# Substitutions in a minibinder against the UPF0310 protein DBV14_08235

Our target was the bacterial UPF0310 protein DBV14_08235.

Target sequence: MAQRNWIAVASAEHARRGRDHRPLGFMQTGHGKHAPLKRVAAGDRVVYYAPATVFGGTDRLQSFVSIGIVQPGEPYEFDMGNGFVPWRRDVAYAKAHEAPIAPLIERLAFIENPKQWGYKFRFGLFDITDDDAALIARAMKADLKTLAL

Starting binder sequence: DKYYKKFKKAFKKLLKKAKDNGIDEEYIKFMLDLVDEEKNIQSLFYYFYSFLTFERDNEFLKEDYKELKEIKKEYLKEQ

Folding the sequences together gives this model.
Amino acid sequence: MAQRNWIAVASAEHARRGRDHRPLGFMQTGHGKHAPLKRVAAGDRVVYYAPATVFGGTDRLQSFVSIGIVQPGEPYEFDMGNGFVPWRRDVAYAKAHEAPIAPLIERLAFIENPKQWGYKFRFGLFDITDDDAALIARAMKADLKTLAL
Amino acid sequence: DKYYKKFKKAFKKLLKKAKDNGIDEEYIKFMLDLVDEEKNIQSLFYYFYSFLTFERDNEFLKEDYKELKEIKKEYLKEQ
């Protein structure tokens, strides 16, 4: 089966929590909904983009925070304890460094208009090409062989 | 309940105003669908701050943002 590549969007705080979760990381899709998460299959790659450090924050972090491989299993609900109950999937995150998007804007194929480069991120989850995933992985200094890229 | 209805009404008013003033119609439709379907006030708060992440710099929405933040603040005081 051909592996797909996804960009998921969250604050860095939330993305880092999923990345650093033990024994296995997790992902939540845009706005916590189930239907978008069903599009993601085991073996797919996921990259987190964080517009800001904290949810609701005003800084412009604008960085890729994590990259990993979606694990087997069905999506599941998780009660965050504040009444928000998003859907999640398990992810095995690769060793990587966080990397700003700015140097990549002109090179990423999914960015059709550099003047409006952030457009797609507002939808919270979208797929990208293998070439774009590799470009991001290299910027994050992740091992492409570990990601099968 | 009372805050859910108040917040939802104010949020939809904000989204309509955003559309009328040129914010991307595809995005506004996406957000309205989320808001219309949602029964949980905490999820509505999440959607509002998600909207702010991408649209905070729109000065014409400044007072609407303030209104929604105030409704949330009042809700939290009563919890």
């Amino acid at each position: 089966m051909a592996q797909r590549n996804w960009i998921a969007v969250a604050s860095a705080e939330h993305a880092r929590r999923g990345r650093d979760h033990r024994p296995l990381g997790f992902m939540q899709t845009g706005h916590g909904k189930h239907a978008p998460l069903k599009r993601v299959a085991a073996g797919d790659r996921v990259v987190y983009y964080a517009p800001a450090t904290v949810f609701g924050g005003t800084d412009r972090l604008q960085s890729f925070v994590s990259i990993g491989i979606v694990q087997p299993g069905e999506p599941y609900e998780f009660d965050m304890g504040n009444g928000f109950v998003p859907w999640r999937r398990d992810v095995a995150y690769a060793k990587a460094h966080e990397a700003p998007i700015a140097p990549l804007i002109e090179r990423l194929a999914f960015i059709e208009n550099p003047k409006q480069w952030g457009y797609k991120f507002r939808f919270g989850l979208f797929d990208i090409t293998d070439d774009d995933a590799a470009l991001i992985a290299r910027a994050m200094k992740a091992d492409l062989k570990t990601l099968a890229l | 309940d009372k805050y859910y209805k108040k917040f939802k009404k104010a949020f939809k008013k904000l989204l309509k105003k955003a559309k009328d003033n040129g914010i991307d119609e595809e995005y506004i439709k996406f957000m309205l669908d989320l808001v219309d379907e949602e029964k949980n006030i905490q999820s509505l708060f999440y959607y509002f701050y998600s909207f702010l992440t991408f649209e905070r710099d729109n000065e014409f929405l400044k007072e609407d943002y303030k209104e929604l933040k105030e409704i949330k603040k009042e809700y939290l005081k009563e919890q």

Nothing here was measured: every structure and every outcome came from a computational prediction.

## 1. Y27Q

Let's begin in the binder's second helix, where Y27 lay against the target's R122 and F123. With glutamine in its place, computed binding went down sharply, and the binder could no longer be placed on the target with confidence. An aromatic ring offers a broad face to both arginine and phenylalanine, which a flexible, polar amide probably could not replace. The starting design remained the template, the sequence on which the next variant was built.

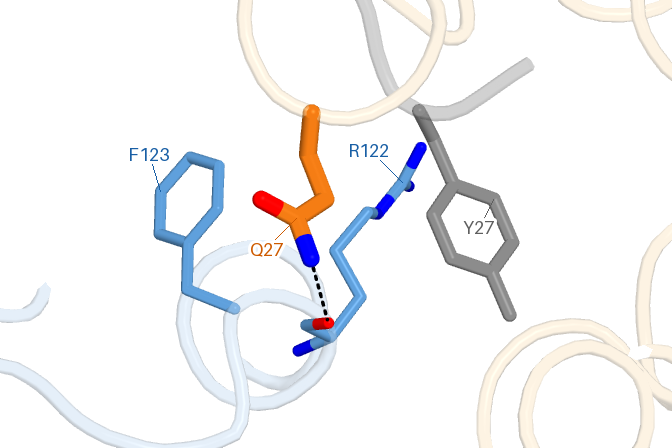
Y27Q beside target R122 and F123, with the old side chain in gray, the new one in orange and target residues in blue. Only one of the repeated predictions is pictured each time, with dashes for its possible hydrogen bonds; some don't hold up in repeat predictions, and the text doesn't count them.

## 2. E38L

In a binder loop, E38 formed a salt bridge with target K33. Substituting leucine left predicted affinity about where it had been. The leucine settled against target H31, and binder E37 came into contact with K33, while binder F30 lost touch with H31, and binder L34 and Y47 with K33. Gains and losses may simply have cancelled, and the substitution was not kept.

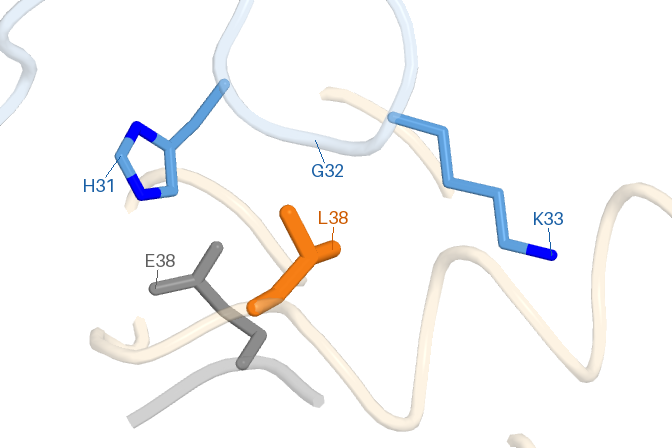
E38L with target H31, G32 and K33.

## 3. S50L

Now to the binder's third helix, where S50, hydrogen-bonded to target H31, became leucine. This variant came out far ahead in the prediction.

The hydrogen bond was gone, and L50 rested on target F55 instead. Its neighbours in the binder gained contacts too: T53 reached F55 and bonded to the backbone of target G56, while F54 met target V9. The likely explanation is that a larger nonpolar side chain covered the target's aromatic ring and seated this stretch of helix more snugly. S50L became part of the template.

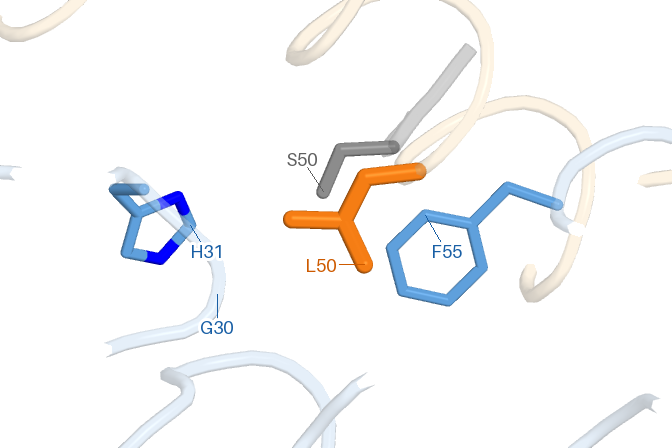
S50L with target G30, H31 and F55.

## 4. E55L

Further along that helix, binder E55 made a salt bridge with target R122. Leucine here was predicted to impair binding severely. L55 touched target Y119, and binder D24 paired with R122, but binder E26 lost its hydrogen bond to Y119, and binder T53 let go of target F55 and G56. The original charge pair seems to have held the helix in a position that the replacement pair could not maintain. The template kept E55.

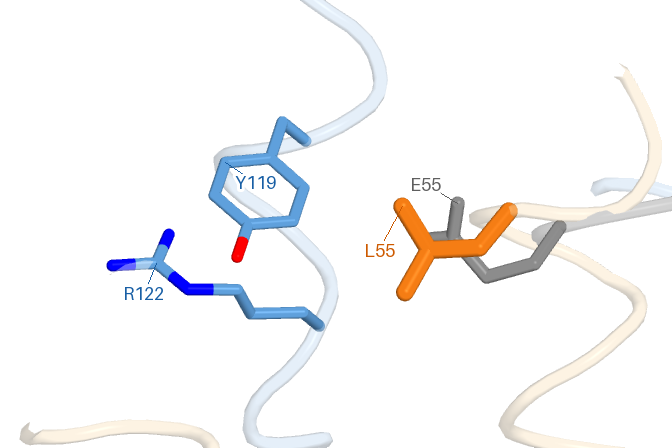
E55L near target Y119 and R122.

## 5. R56K

Just past the helix, the template's R56 hydrogen-bonded to the backbone of target G57, T58 and D59, and lay against target R60 despite their like charges. The lysine variant scored below the template. K56 still reached G57 and D59 but missed T58, and the backbone of binder F54 lost its bond to target R122. Since lysine preserves the charge, arginine's advantage plausibly lay in its broad, flat tip, which can donate hydrogen bonds in several directions.

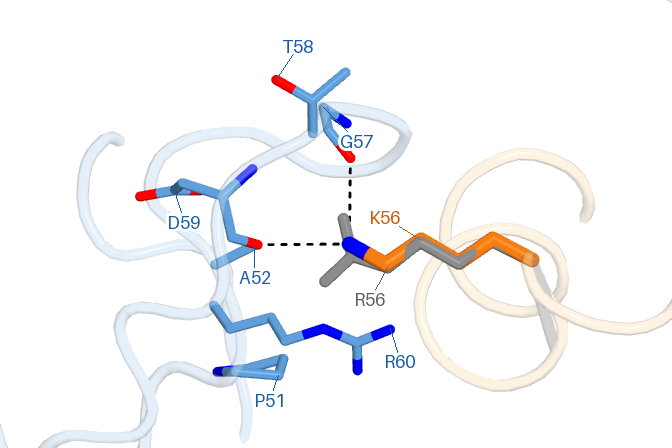
R56K with target G57, T58, D59 and R60.

## 6. L34P

Back in the second helix, binder L34, which leaned on target H31 and K33, was changed to proline. Predicted affinity fell steeply. The proline only grazed K33. Remember, too, that proline lacks the backbone amide hydrogen a helix relies on, so the cost may have come from a disturbed helix as well as from lost packing.

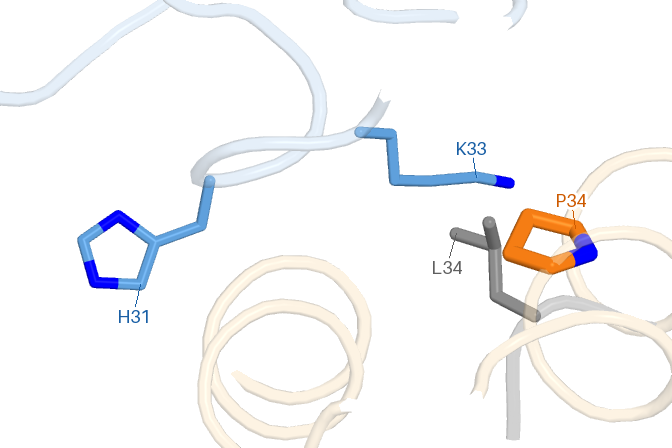
L34P alongside target H31 and K33.

## 7. Y47T

In the third helix, binder Y47 rested against target H31 and hydrogen-bonded both to that residue's backbone and to target K33. With threonine there, the design came out behind in the prediction. Only a marginal contact with H31 survived. Both side chains carry a hydroxyl, but threonine holds it close to the helix, and it presumably lacked the reach and surface of the tyrosine ring.

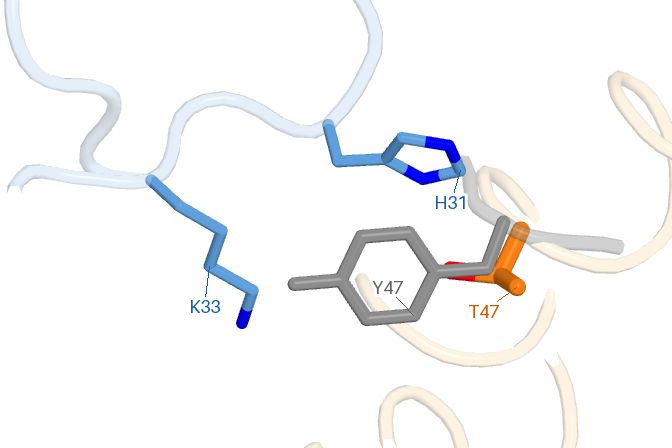
Y47T with target H31 and K33.

## 8. L52D

Binder L52, also in the third helix, sat against target G56 and was replaced by aspartate. The variant scored far below the template, and no reliable bound arrangement emerged. That left no new contacts to interpret. A carboxylate may have been costly to shield from water beside a glycine loop, and aspartate also supports a helix much less well than leucine does.

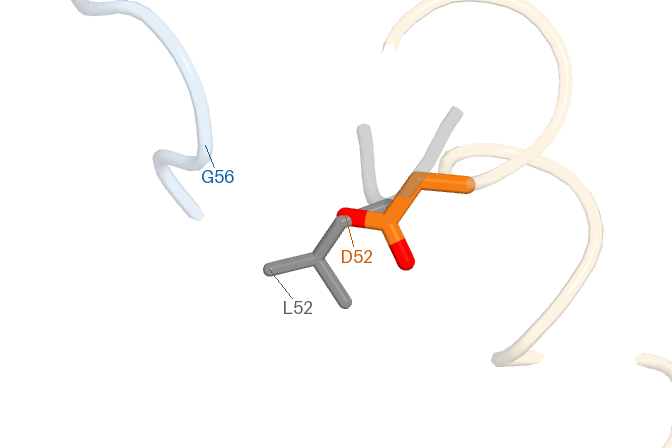
L52D next to target G56.

## 9. R56E

What about reversing the charge of binder R56? This loop arginine bonded to the target backbone from G57 to D59 while lying close to the positive R60 of the target. With glutamate, computed binding went down. E56 merely brushed R60, without forming a salt bridge. A glutamate side chain cannot donate hydrogen bonds to backbone carbonyls, so it apparently gave up the loop contacts for little in return.

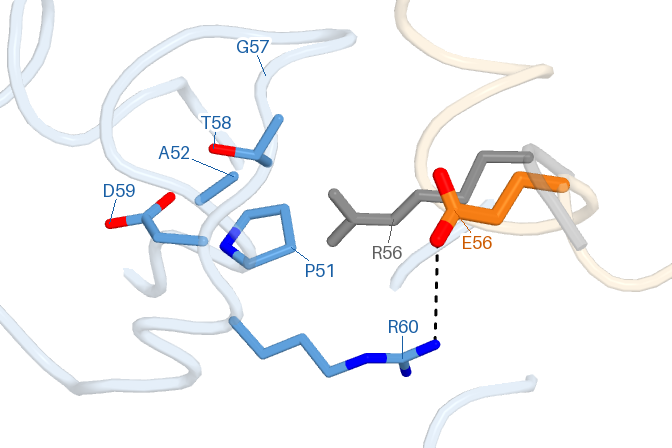
R56E beside the target segment from G57 to R60.

## 10. N40Y

In the loop before the third helix, binder N40 hydrogen-bonded to the backbone of target G83. Tyrosine made no appreciable difference to predicted binding. The new ring hardly reached G83, although binder S43 gained a hydrogen bond to target H31 and binder Y47 came against target G30. Either the original bond was worth little or these gains made up for it. The template kept asparagine.

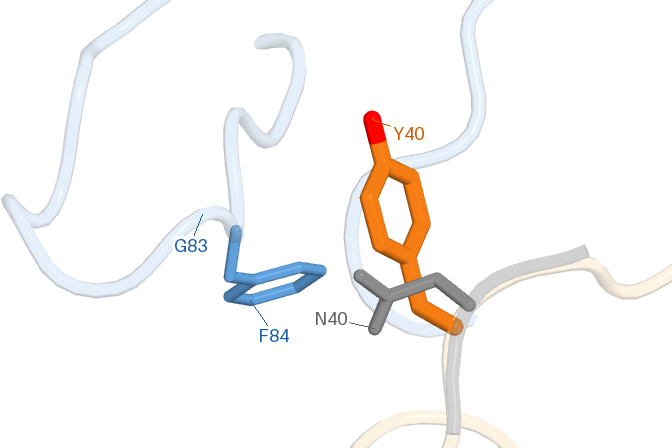
N40Y with target G83 and F84.

## 11. R56G

This substitution removed the side chain of binder R56, which had engaged the backbone of target G57, T58 and D59 and touched R60. Predicted affinity fell. Glycine made no lasting contact with the target, and the bond between the binder's F54 backbone and target R122 disappeared. Taken with lysine and glutamate, this suggested that arginine's hydrogen bonds outweighed any repulsion from R60.

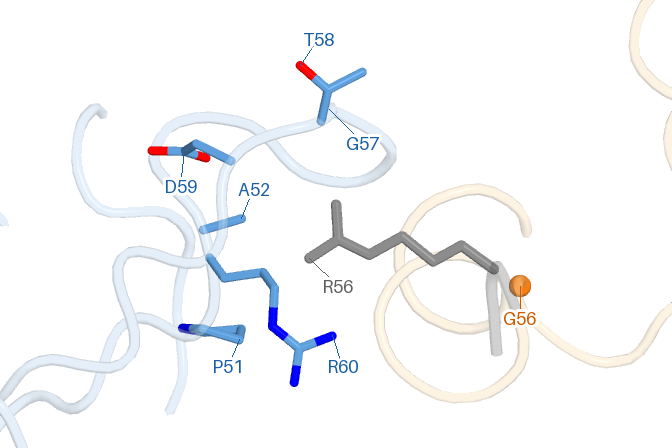
R56G shown with target G57, T58, D59 and R60.

## 12. E26V

Early in the second helix, binder E26 hydrogen-bonded to target Y119 and lay against target F123. Changing it to valine was predicted to improve binding.

V26 gave up the hydrogen bond but stayed on F123, and some way off, binder S43 gained packing and a hydrogen bond with target H31. A compact nonpolar group may suit the phenylalanine surface better than a charged one, though the adjustment at S43 could also have contributed. The template now carried E26V+S50L.

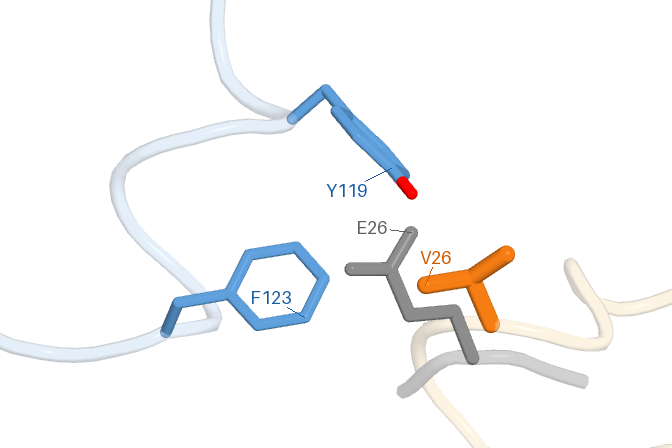
E26V with target Y119 and F123.

## 13. F54E

In the third helix, binder F54 nestled among target V9, P51, F121 and R122, with its backbone bonded to R122. The glutamate variant came out far behind in the prediction, with no dependable placement on the target. Those surroundings are largely nonpolar, so the substitution probably removed well-fitted packing and put a charge where water could not easily reach it.

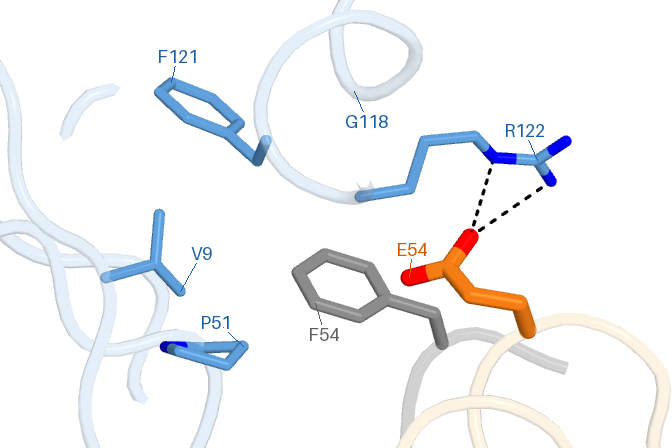
F54E among target V9, P51, F121 and R122.

## 14. S43E

Near the start of the same helix, the template's S43 touched target H31 and hydrogen-bonded to it. When it became glutamate, computed binding went down a long way. E43 lay against target F84 instead, and binder R56 lost its packing on target R60. The longer, charged side chain seemingly could not fit where serine had met the histidine.

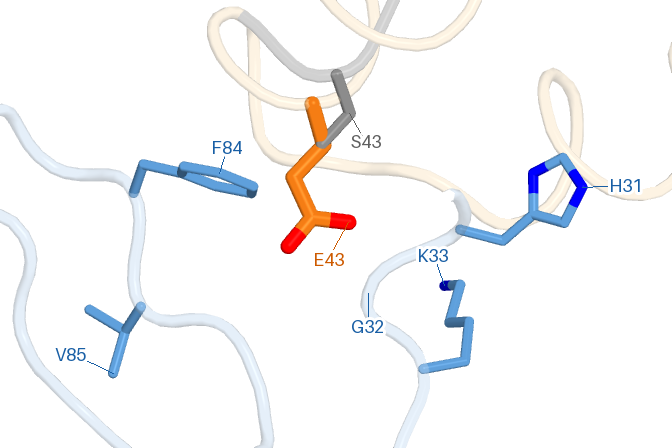
S43E with target H31, K33 and F84.

## 15. F54H

Here histidine replaced binder F54, the ring that contacted target V9, P51, F121 and R122. Predicted affinity fell sharply, and the position of the binder became uncertain. Histidine is aromatic, but it is smaller and more polar than phenylalanine. Together with the glutamate result, this pointed to a site that needs hydrophobic bulk, for which a ring alone was not enough.

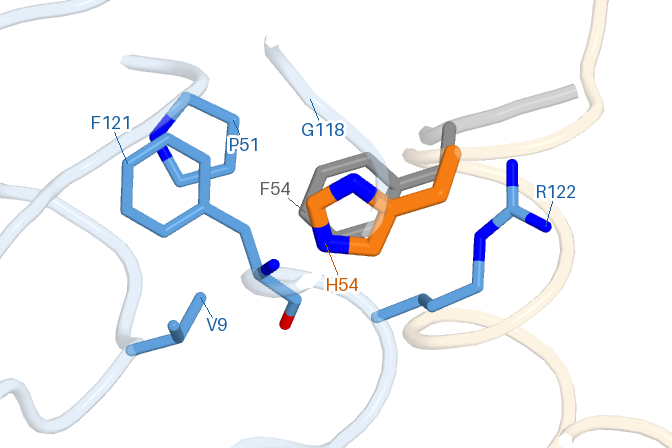
F54H with target V9, P51, F121 and R122.

## 16. Y47T

Threonine was tried again at binder position 47, now on the E26V+S50L template, where the tyrosine hydrogen-bonded to the backbone of target G30. The variant scored below that template.

This time T47 did engage target H31, through both packing and a hydrogen bond. Binder L34 also met H31, and binder Y46 reached target H14. However, binder S43 lost its hold on H31, and binder L52 left target G56. The contacts alone did not explain the net loss, but tyrosine was favored in both backgrounds.

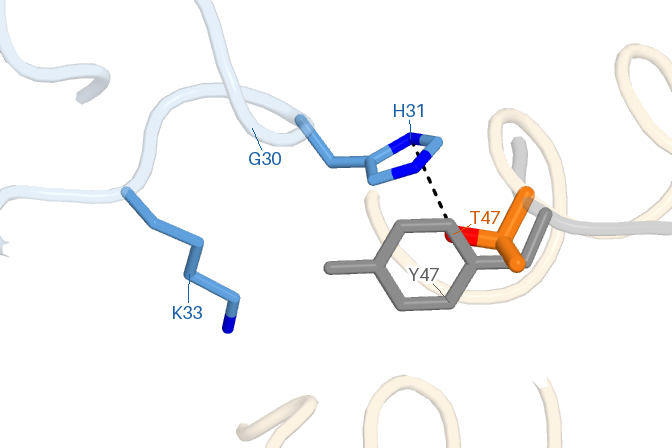
Y47T with target G30, H31 and K33.

## 17. L50V

Binder L50, resting on target F55 from the third helix, was shortened to valine. The substitution was predicted to impair binding. V50 still touched F55, but binder S43 parted from target H31, and binder Y47 lost its bond to the backbone of target G30. Being nonpolar was apparently not sufficient. Valine has less reach and branches close to the backbone, which may have shifted how the helix sat. Leucine stayed.

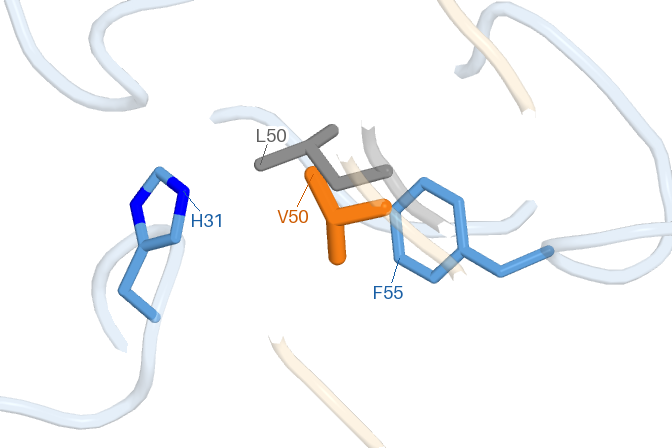
L50V beside target H31 and F55.

## The resulting design and what this target wants

The best design overall was E26V+S50L, which came out far ahead of the start in the prediction and had a confidently modelled interface.

Final binder sequence: DKYYKKFKKAFKKLLKKAKDNGIDEVYIKFMLDLVDEEKNIQSLFYYFYLFLTFERDNEFLKEDYKELKEIKKEYLKEQ

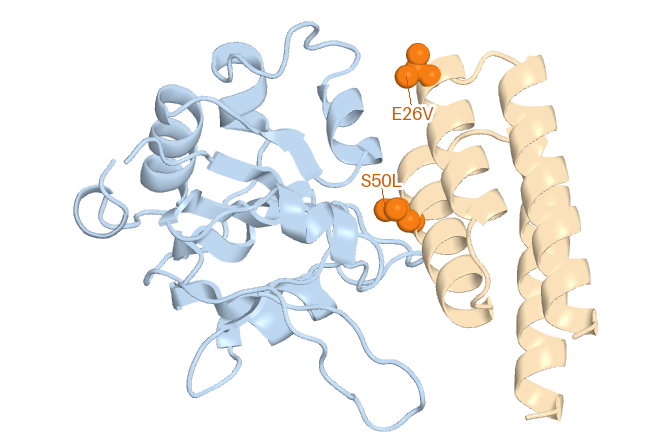
The whole final complex, with the target in pale blue, the binder in pale orange and the side chains of E26V+S50L as orange spheres.

So what should you take away? First, the predictions favored nonpolar side chains of suitable shape against the target's hydrophobic surfaces. On the binder, that meant phenylalanine at 54 among target V9, P51, F121 and R122, leucine at 50 on target F55, and valine at 26 with tyrosine at 27 on target F123. Both retained substitutions gave up a side-chain hydrogen bond, so such a bond was not in itself a reason to keep a residue. Leucine at binder positions 34 and 52 and tyrosine at 47 were also preferred, though each was compared with only one alternative.

Second, they favored particular polar partners: glutamate at binder position 55 for target R122, arginine at 56 for the target backbone from G57 to D59, and a small serine at 43 beside target H31. Binder loop positions 38 and 40 tolerated the substitutions tried, without benefit.

As for what to avoid in the binder, the largest predicted losses came from polar or charged replacements at 27, 52 and 54, glutamate at 43, proline within the second helix, and leucine in place of the salt-bridging E55. Shorter side chains at 47 and 50, and every replacement tried for R56, carried smaller but clear predicted costs.